Researcher: The target is the protein component of ribonuclease P from Bacillota, and the binder is a nanobody.

Target sequence: MKFSVSMKKNHEFRRLYAKGKSAATPSLVVYFRQTNRDYNKLGVTVSTKVGNAVKRNLVRRRLREIYRLNEERIPKGIDMVVVARQKSPYVSYAELEKAYLYACSRLQILSDLPKSGDNG

Starting nanobody: QVQLVESGGGLVQPGGSLRLSCAASGRSFRYNDFNWVRQPPGKGLEWVSGITSRQDISVYADSVEGRFTIIRDNDKKMVYLQMTSLKTEDTAVYYCAKDNPNQNYFFYGSVSEGQGTQVTVSS

Predicted complex (target, then binder):
């Protein structure tokens, strides 16, 4: 990741759930909050209701990769948490990425980059 | 302010197709996100699809993915829902609604108070 670090502390997640803006889709929810920092914190939440450890680890890895590949389209200085919903292991990677981008677009934190996100 | 009027509902057989229209009035159509929601008989509201204004990104409920397409036309100030491969469980009153980007919850629990358009899928 170019300007993002992992969110680690439980109180950071709770603050974002309580005070952040959010947008939901059938497979995920994105929470975000503006900060005064010049870098981002990313949290990914996948509850036990999503599935077994293999399914949860797959979903977590996919959501982190989706964020990483689209990081340049996200503003610097935010905290974000992506919460997987129970349907997340049963949708394709492409559908999960589209849901993520939709949620970011609803929150008005997605920039207009019409080219591939691989080159950032 | 944006006012929304739904139309295009009707009676169709299973496997059929139907296109719902949502005519919008007001100054800011191209800056608004839109949703389709539906209310099956005797049930609560169910979110169907959404489309964003800035990147034209569309998403769908699992029950309609691959069968329904949401379309926006900024020039005509229209939102459409193209429905194919219709099933009896798609029977509902369909509403279109302006999305509020500052809300912290899923929008299928509150919709505009338009009349909606009835879709009935029956043999």
């Amino acid at each position: 990741m170019k300007f993002s670090v992992s969110m680690k502390k439980n109180h950071e997640f709770r603050r974002l759930y309580a005070k952040g803006k959010s947008a939901a889709t059938p497979s995920l929810v994105v929470y975000f909050r503006q900060t005064n920092r010049d870098y981002n914190k990313l949290g990914v939440t996948v509850s036990t209701k999503v599935g077994n450890a293999v399914k949860r680890n797959l979903v977590r890895r996919r959501l982190r990769e989706i964020y990483r590949l689209n990081e340049e389209r996200i503003p610097k200085g935010i905290d974000m948490v992506v919460v997987a919903r129970q349907k997340s292991p049963y949708v394709s990677y492409a559908e999960l990425e589209k849901a993520y981008l939709y949620a970011c677009s609803r929150l008005q934190i997605l920039s207009d980059l019409p080219k591939s996100g691989d080159n950032g | 302010q944006v006012q929304l009027v739904e139309s295009g509902g009707g009676l169709v057989q299973p496997g059929g197709s139907l296109r719902l229209s949502c005519a919008a009035s007001g100054r800011s159509f191209r800056y608004n996100d839109f949703n389709w929601v539906r209310q099956p008989p005797g049930k609560g509201l169910e979110w169907v699809s959404g489309i964003t204004s800035r990147q034209d990104i569309s998403v769908y409920a699992d029950s309609v993915e691959g069968r329904f397409t949401i379309i926006r036309d900024n020039d005509k100030k229209m939102v459409y829902l193209q429905m194919t491969s219709l099933k009896t469980e798609d029977t509902a009153v369909y509403y279109c609604a302006k999305d509020n980007p500052n809300q912290n919850y899923f929008f299928y629990g509150s919709v505009s108070e338009g009349q909606g358009t009835q879709v009935t899928v029956s043999s």

Where is the site?

Modeller: It spans the target's strand K21 to T25, the helix running through K98, Y102, S105 and R106, and the following loop out to D112. Numbering is sequential along each chain, with no antibody scheme. All structures and binding effects here are computed, not measured. Each mutant is built on and compared with the best design so far, called the reference.

Researcher: What do D33N and F107L do to the starting design?

Modeller: Predicted affinity is higher, and this mutant becomes the reference. Binder residue 33 only grazes target R106 either way, and residue 107 has no lasting contact. Elsewhere, binder R54 gains a salt bridge to target D112, while binder S58 loses its backbone hydrogen bond to target K98. These contacts do not clearly explain the gain.

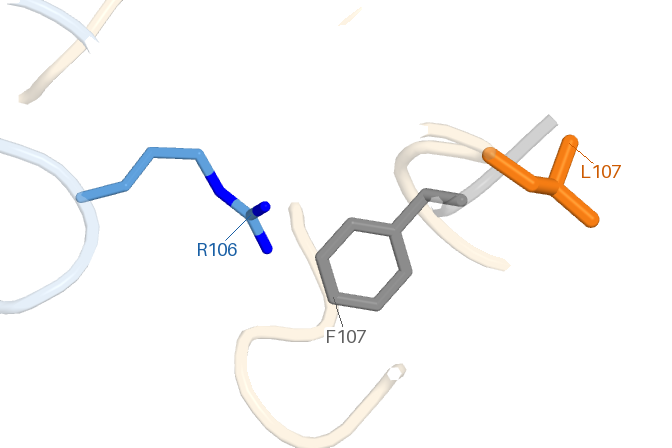
F107L with target R106, showing the old side chain in gray, the new one in orange and the target in blue. Only one of the repeated predictions is pictured each time, with dashes for its possible hydrogen bonds; the text goes by what most predictions agree on, which may be fewer bonds.

Researcher: What about Q103R, F106G and S110L?

Modeller: The modelled interface improves greatly, so all three are kept. Binder F106 lies against target A24 and R85, whereas the glycine's backbone hydrogen-bonds to target R106. Binder N104 and Y105 gain bonds to the backbone of target S22, and the S58 bond returns. Neither new residue at 103 or 110 holds a contact. Removing the ring may let this loop, CDR3, settle along the strand, though no mutation is isolated.

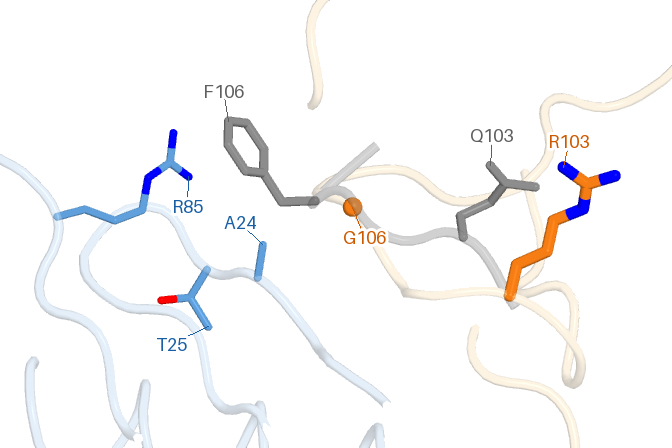
F106G and Q103R with target A24, T25 and R85.

Researcher: And D56G alone, in CDR2?

Modeller: It is predicted to be beneficial and is carried forward. Neither residue engages the target, but binder N35 gains a hydrogen bond to target Y102, binder V59 reaches target K98, and the backbone of binder P101 bonds to target K21. The effect appears indirect, perhaps through glycine's backbone freedom.

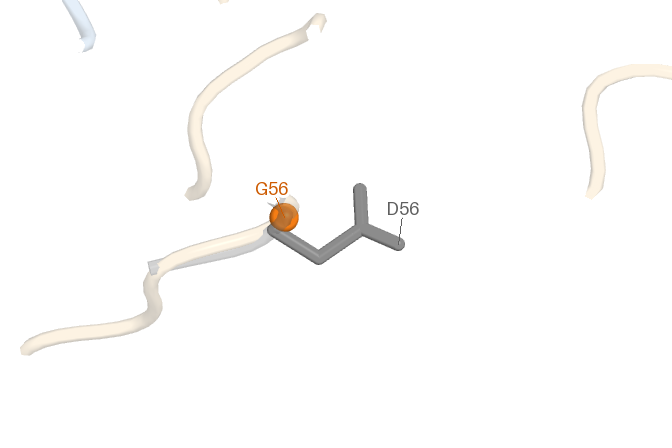
D56G, with no target residue close enough to draw.

Researcher: How do Q55Y, P101Q and L107F fare?

Modeller: They are strongly disfavored by the calculation. Binder Q55 hydrogen-bonds to target S105, D112 and the L110 backbone, and tyrosine bonds only to D112. Binder residue 101 loses its bond to target K21, and residue 107 moves from target T25 and P26 to A24, R85 and R106. The lost polar links may outweigh the new contacts.

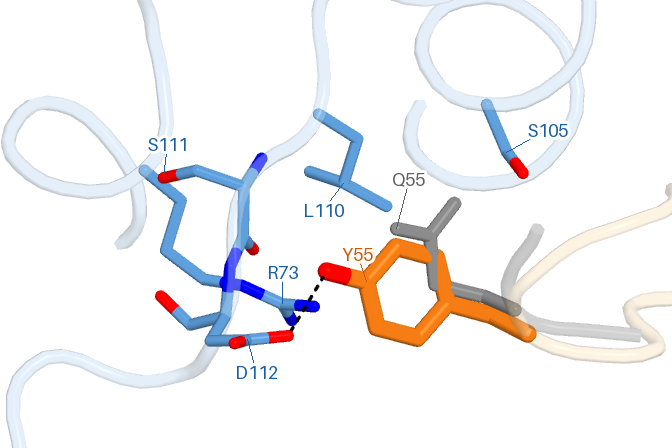
Q55Y with target R73, S105, L110, S111 and D112.

Researcher: What happens with V59Y, Y105F and L107W?

Modeller: Predicted affinity is much lower. Binder Y105 pairs its backbone with target S22 and A24, hydrogen-bonds to K21, and nestles among target K21, A23, R106 and L107. Phenylalanine merely brushes the strand. The larger binder residues at 59 and 107 touch more of the target, but that apparently cannot replace the strand pairing.

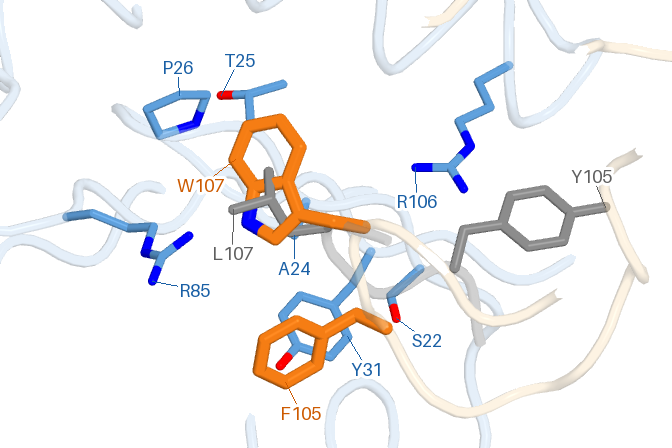
Y105F and L107W with target S22, A24, T25, P26, R85 and R106.

Researcher: And Y31F, I57V and S58A?

Modeller: The modelled interface deteriorates sharply. Binder residues 31 and 58 lose their backbone hydrogen bonds to target Q108 and K98, respectively. The shorter valine still meets target L101 and Y102 but no longer reaches K98. Binder N33 also loses a bond to the target R106 backbone, so even conservative mutations can disturb contacts elsewhere.

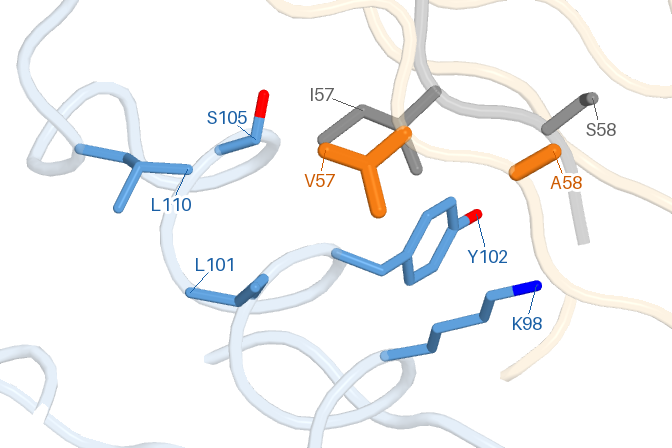
I57V and S58A with target K98, L101, Y102, S105 and L110.

Researcher: What comes of Y31K, N33P and Q55F?

Modeller: They are predicted to weaken binding greatly, and no reliable placement emerges. In the reference, these positions hydrogen-bond to target Q108, R106, S105, L110 and D112. Proline and phenylalanine lack the amides of N33 and Q55, a plausible cause, but the blame cannot be divided.

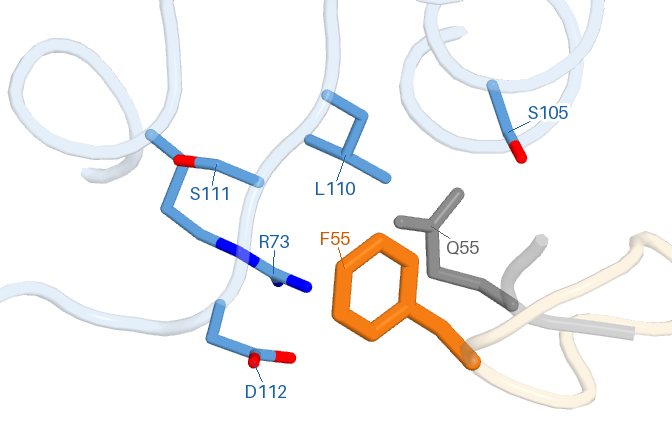
Q55F with target R73, S105, L110, S111 and D112.

Researcher: What about S53A, Y108D and L110F?

Modeller: This mutant is favored by the calculation and becomes the reference. Alanine gives up a hydrogen bond to target Q108, binder residue 108 remains without a stable partner, and the phenylalanine just reaches target R106. Binder R103 now lies along target K19 and G20 and bonds to the A18 backbone, while binder D62 escapes the like charge of target E95. These indirect gains may outweigh losing the contacts of binder N35 with target Y102 and binder V59 with target K98.

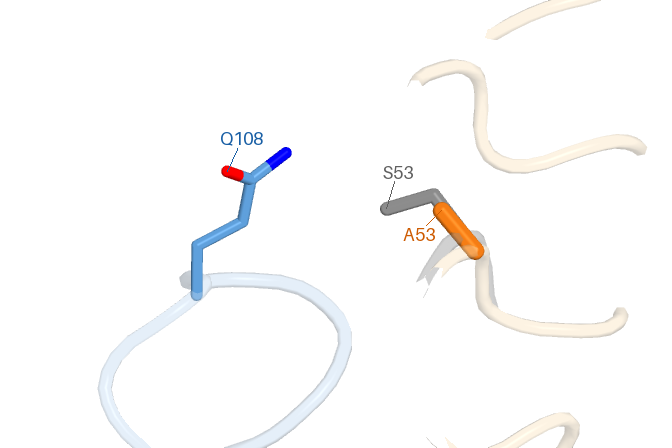
S53A with target Q108.

Researcher: How do N33D, Q55F and R103K compare?

Modeller: Predicted affinity falls a long way. Aspartate loses the bond to the target R106 backbone. Phenylalanine rests against target L110 and S111 with none of glutamine's hydrogen bonds. Lysine keeps arginine's charge but none of its contacts with target A18 to S22, suggesting that charge alone is not enough there.

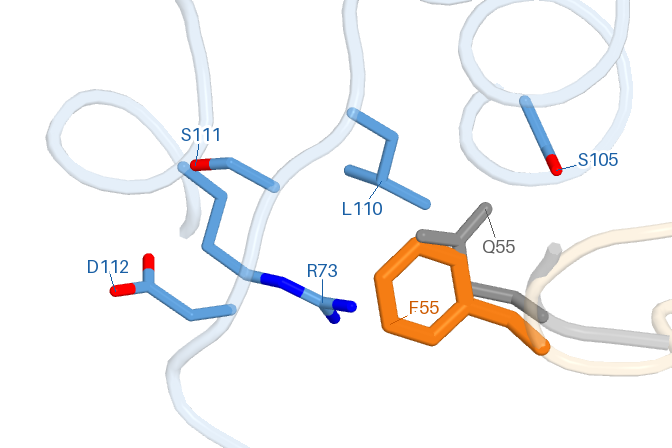
Q55F with target R73, S105, L110, S111 and D112.

Researcher: And I57T, R103S and Y105F?

Modeller: They are predicted to be highly deleterious, leaving the binding position uncertain. Threonine offers less hydrophobic surface to target K98, L101 and Y102, serine lacks arginine's reach, and phenylalanine drops the tyrosine hydroxyl. Any of these could contribute.

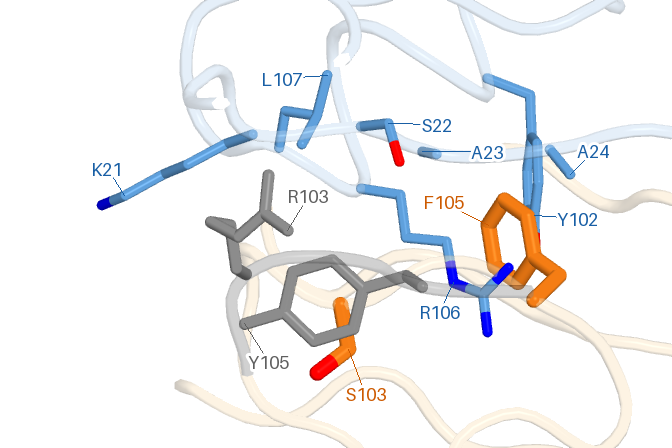
Y105F and R103S laid onto the reference pose, with target K21 to A24, Y102, R106 and L107.

Researcher: What do R54Y, V59T and N104D do?

Modeller: The modelled interface deteriorates markedly, and the nanobody shifts. Tyrosine trades light contact with target L110 and D112 for Q108, and threonine still meets target Y102. Aspartate loses asparagine's hydrogen bond to target S22, and neighbouring binder R103 lets go of target A18 to G20, which may be the main cost.

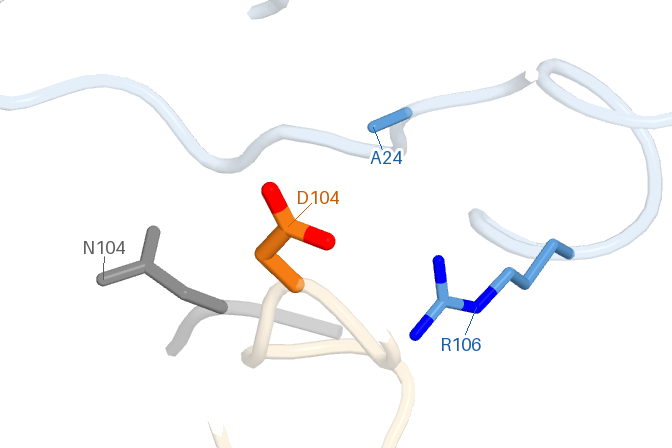
N104D with target A24 and R106, the old binder laid onto the new pose.

Researcher: What about G50W, R54Y and R103L?

Modeller: The calculation heavily disfavors them and gives no trustworthy complex. Binder G50 sits at the edge of target Y102, where tryptophan may not fit. Leucine also lacks the polar tip that arginine can offer the target backbone.

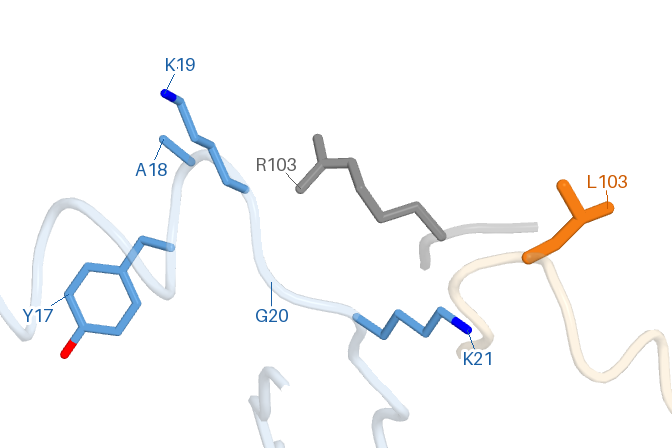
R103L with target Y17 to K21.

Researcher: And Y105N with L107V?

Modeller: Predicted affinity is lower. Asparagine loses the backbone pairing with target S22 and A24, and valine loses leucine's hold on target A24, T25 and P26. Binder R103 also leaves target A18 to G20. The original side chains probably help position the loop for pairing.

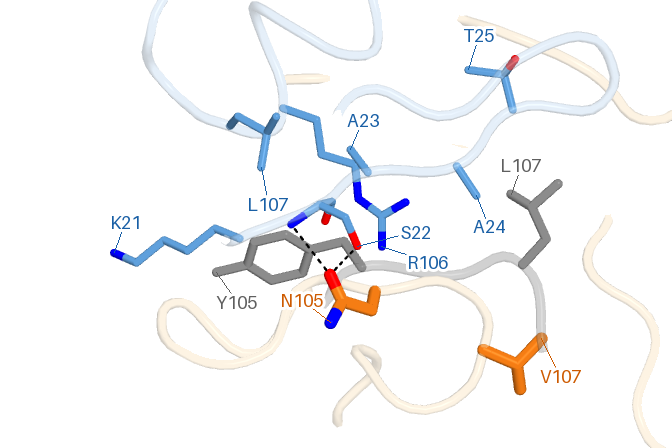
Y105N and L107V with target K21 to T25, R106 and L107.

Researcher: How do S58Y, Y105W and G106D fare?

Modeller: They are predicted to weaken binding substantially. Binder residue 58 now leans on target K98 without its backbone bond. Binder residues 105 and 106 lose their steady contacts, including both bonds to target R106. This stretch between the target's strand and helix may have little room for larger residues.

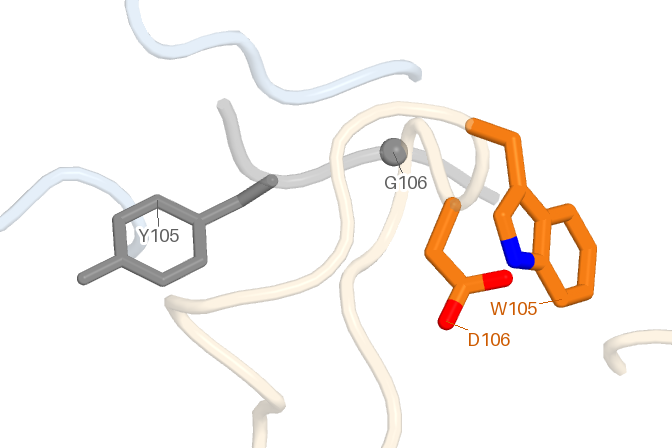
Y105W and G106D, the old binder laid onto the new pose, with no target residue close enough to draw.

Researcher: What happens with G50S, T52E and Y105E?

Modeller: Predicted affinity is far lower, with no dependable placement. In the reference, binder T52 fits against target Y102, S105 and R106 and hydrogen-bonds to that serine. Glutamates might seem suited to target R106, but they probably cannot reproduce the fit of threonine and tyrosine.

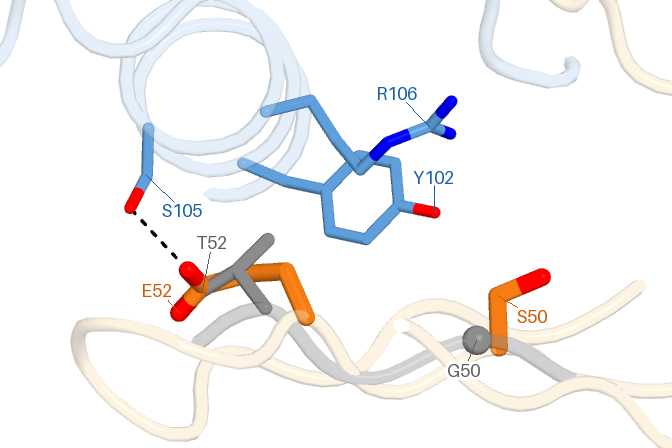
T52E and G50S with target Y102, S105 and R106.

Researcher: And T52S with L107I?

Modeller: The pair is strongly disfavored by the calculation. Serine keeps the hydrogen bond to target S105 but, lacking the methyl, loses contact with R106. Isoleucine keeps target A24 but loses T25 and P26, and binder R103 again releases target A18 to G20. Exact shape seems to matter at one or both positions.

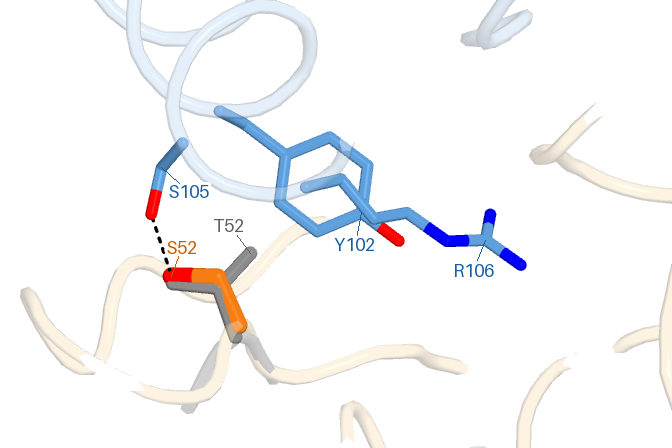
T52S with target Y102, S105 and R106.

Researcher: What does G50M do alone?

Modeller: It is predicted to be severely deleterious, and the nanobody cannot be placed with confidence. Glycine makes only faint contact with target Y102, so its value is probably the space it leaves. That also fits the mutants carrying tryptophan or serine here.

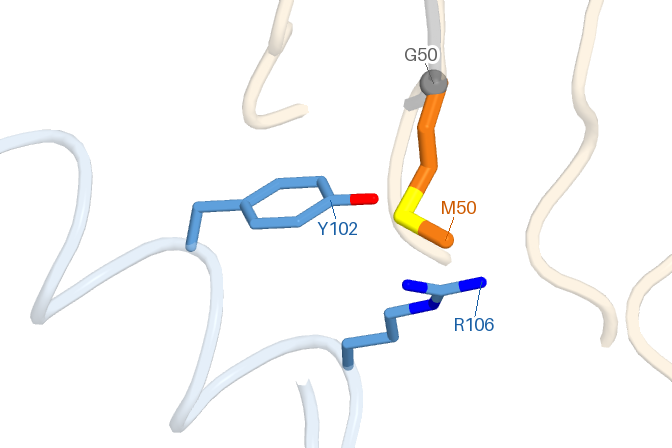
G50M laid onto the reference pose, with target Y102 and R106.

Researcher: What about S58E, V59K and Y105R?

Modeller: Predicted affinity drops steeply, and no convincing complex forms. In the reference, these positions engage target K98, Y102 and the strand. The new lysine and arginine would bring positive charge near target K98 and R106, so repulsion and lost packing are both possible.

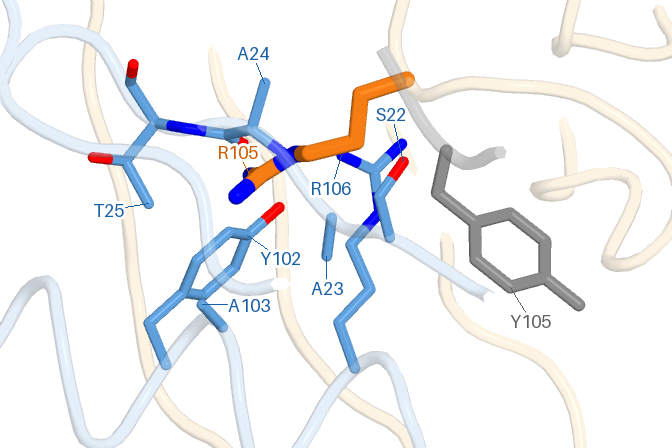
Y105R laid onto the reference pose, with target S22 to T25, Y102, A103 and R106.

Researcher: Which design is best overall?

Modeller: The one carrying D33N, S53A, D56G, Q103R, F106G, F107L, Y108D and S110F, the last by way of leucine. Its predicted affinity is far higher than that of the start, and its interface is modelled with confidence.

Final nanobody: QVQLVESGGGLVQPGGSLRLSCAASGRSFRYNNFNWVRQPPGKGLEWVSGITARQGISVYADSVEGRFTIIRDNDKKMVYLQMTSLKTEDTAVYYCAKDNPNRNYGLDGFVSEGQGTQVTVSS

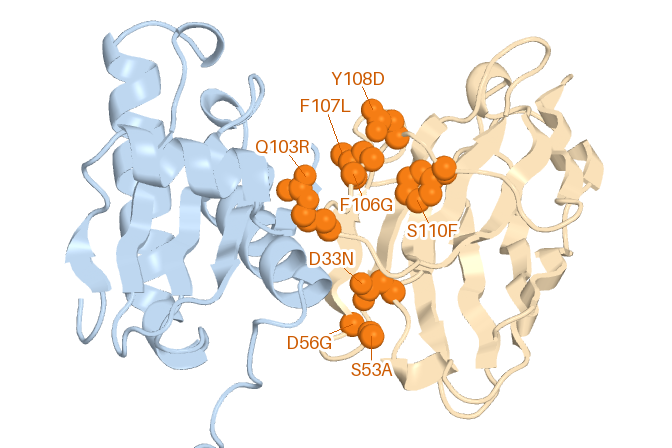
The final complex, with the target pale blue, the binder pale orange and side chains that differ from the start as orange spheres.

Researcher: So what does this target want from a binder?

Modeller: The predictions favor a CDR3 that pairs backbone to backbone with target S22 and A24. On the binder, that goes with a long arginine at 103, a hydrogen-bonding asparagine at 104, tyrosine at 105, glycine at 106 and leucine at 107.

Along the target helix, they favor binder N33 and T52 for hydrogen bonds and close fit, I57 and V59 for hydrophobic contact, and the backbone bond from S58. Binder Q55 ties in target S105 and the following loop. Binder W47 covers target P26, while binder D62 and D99 form salt bridges with target K87 and R106.

They disfavor bulk at binder position 50 and, on evidence from combined mutations, aromatic rings at 55 and replacements for T52, I57, R103, Y105 or L107. Extra contact from a larger side chain is not predicted to pay when hydrogen bonds or strand pairing are lost along the way.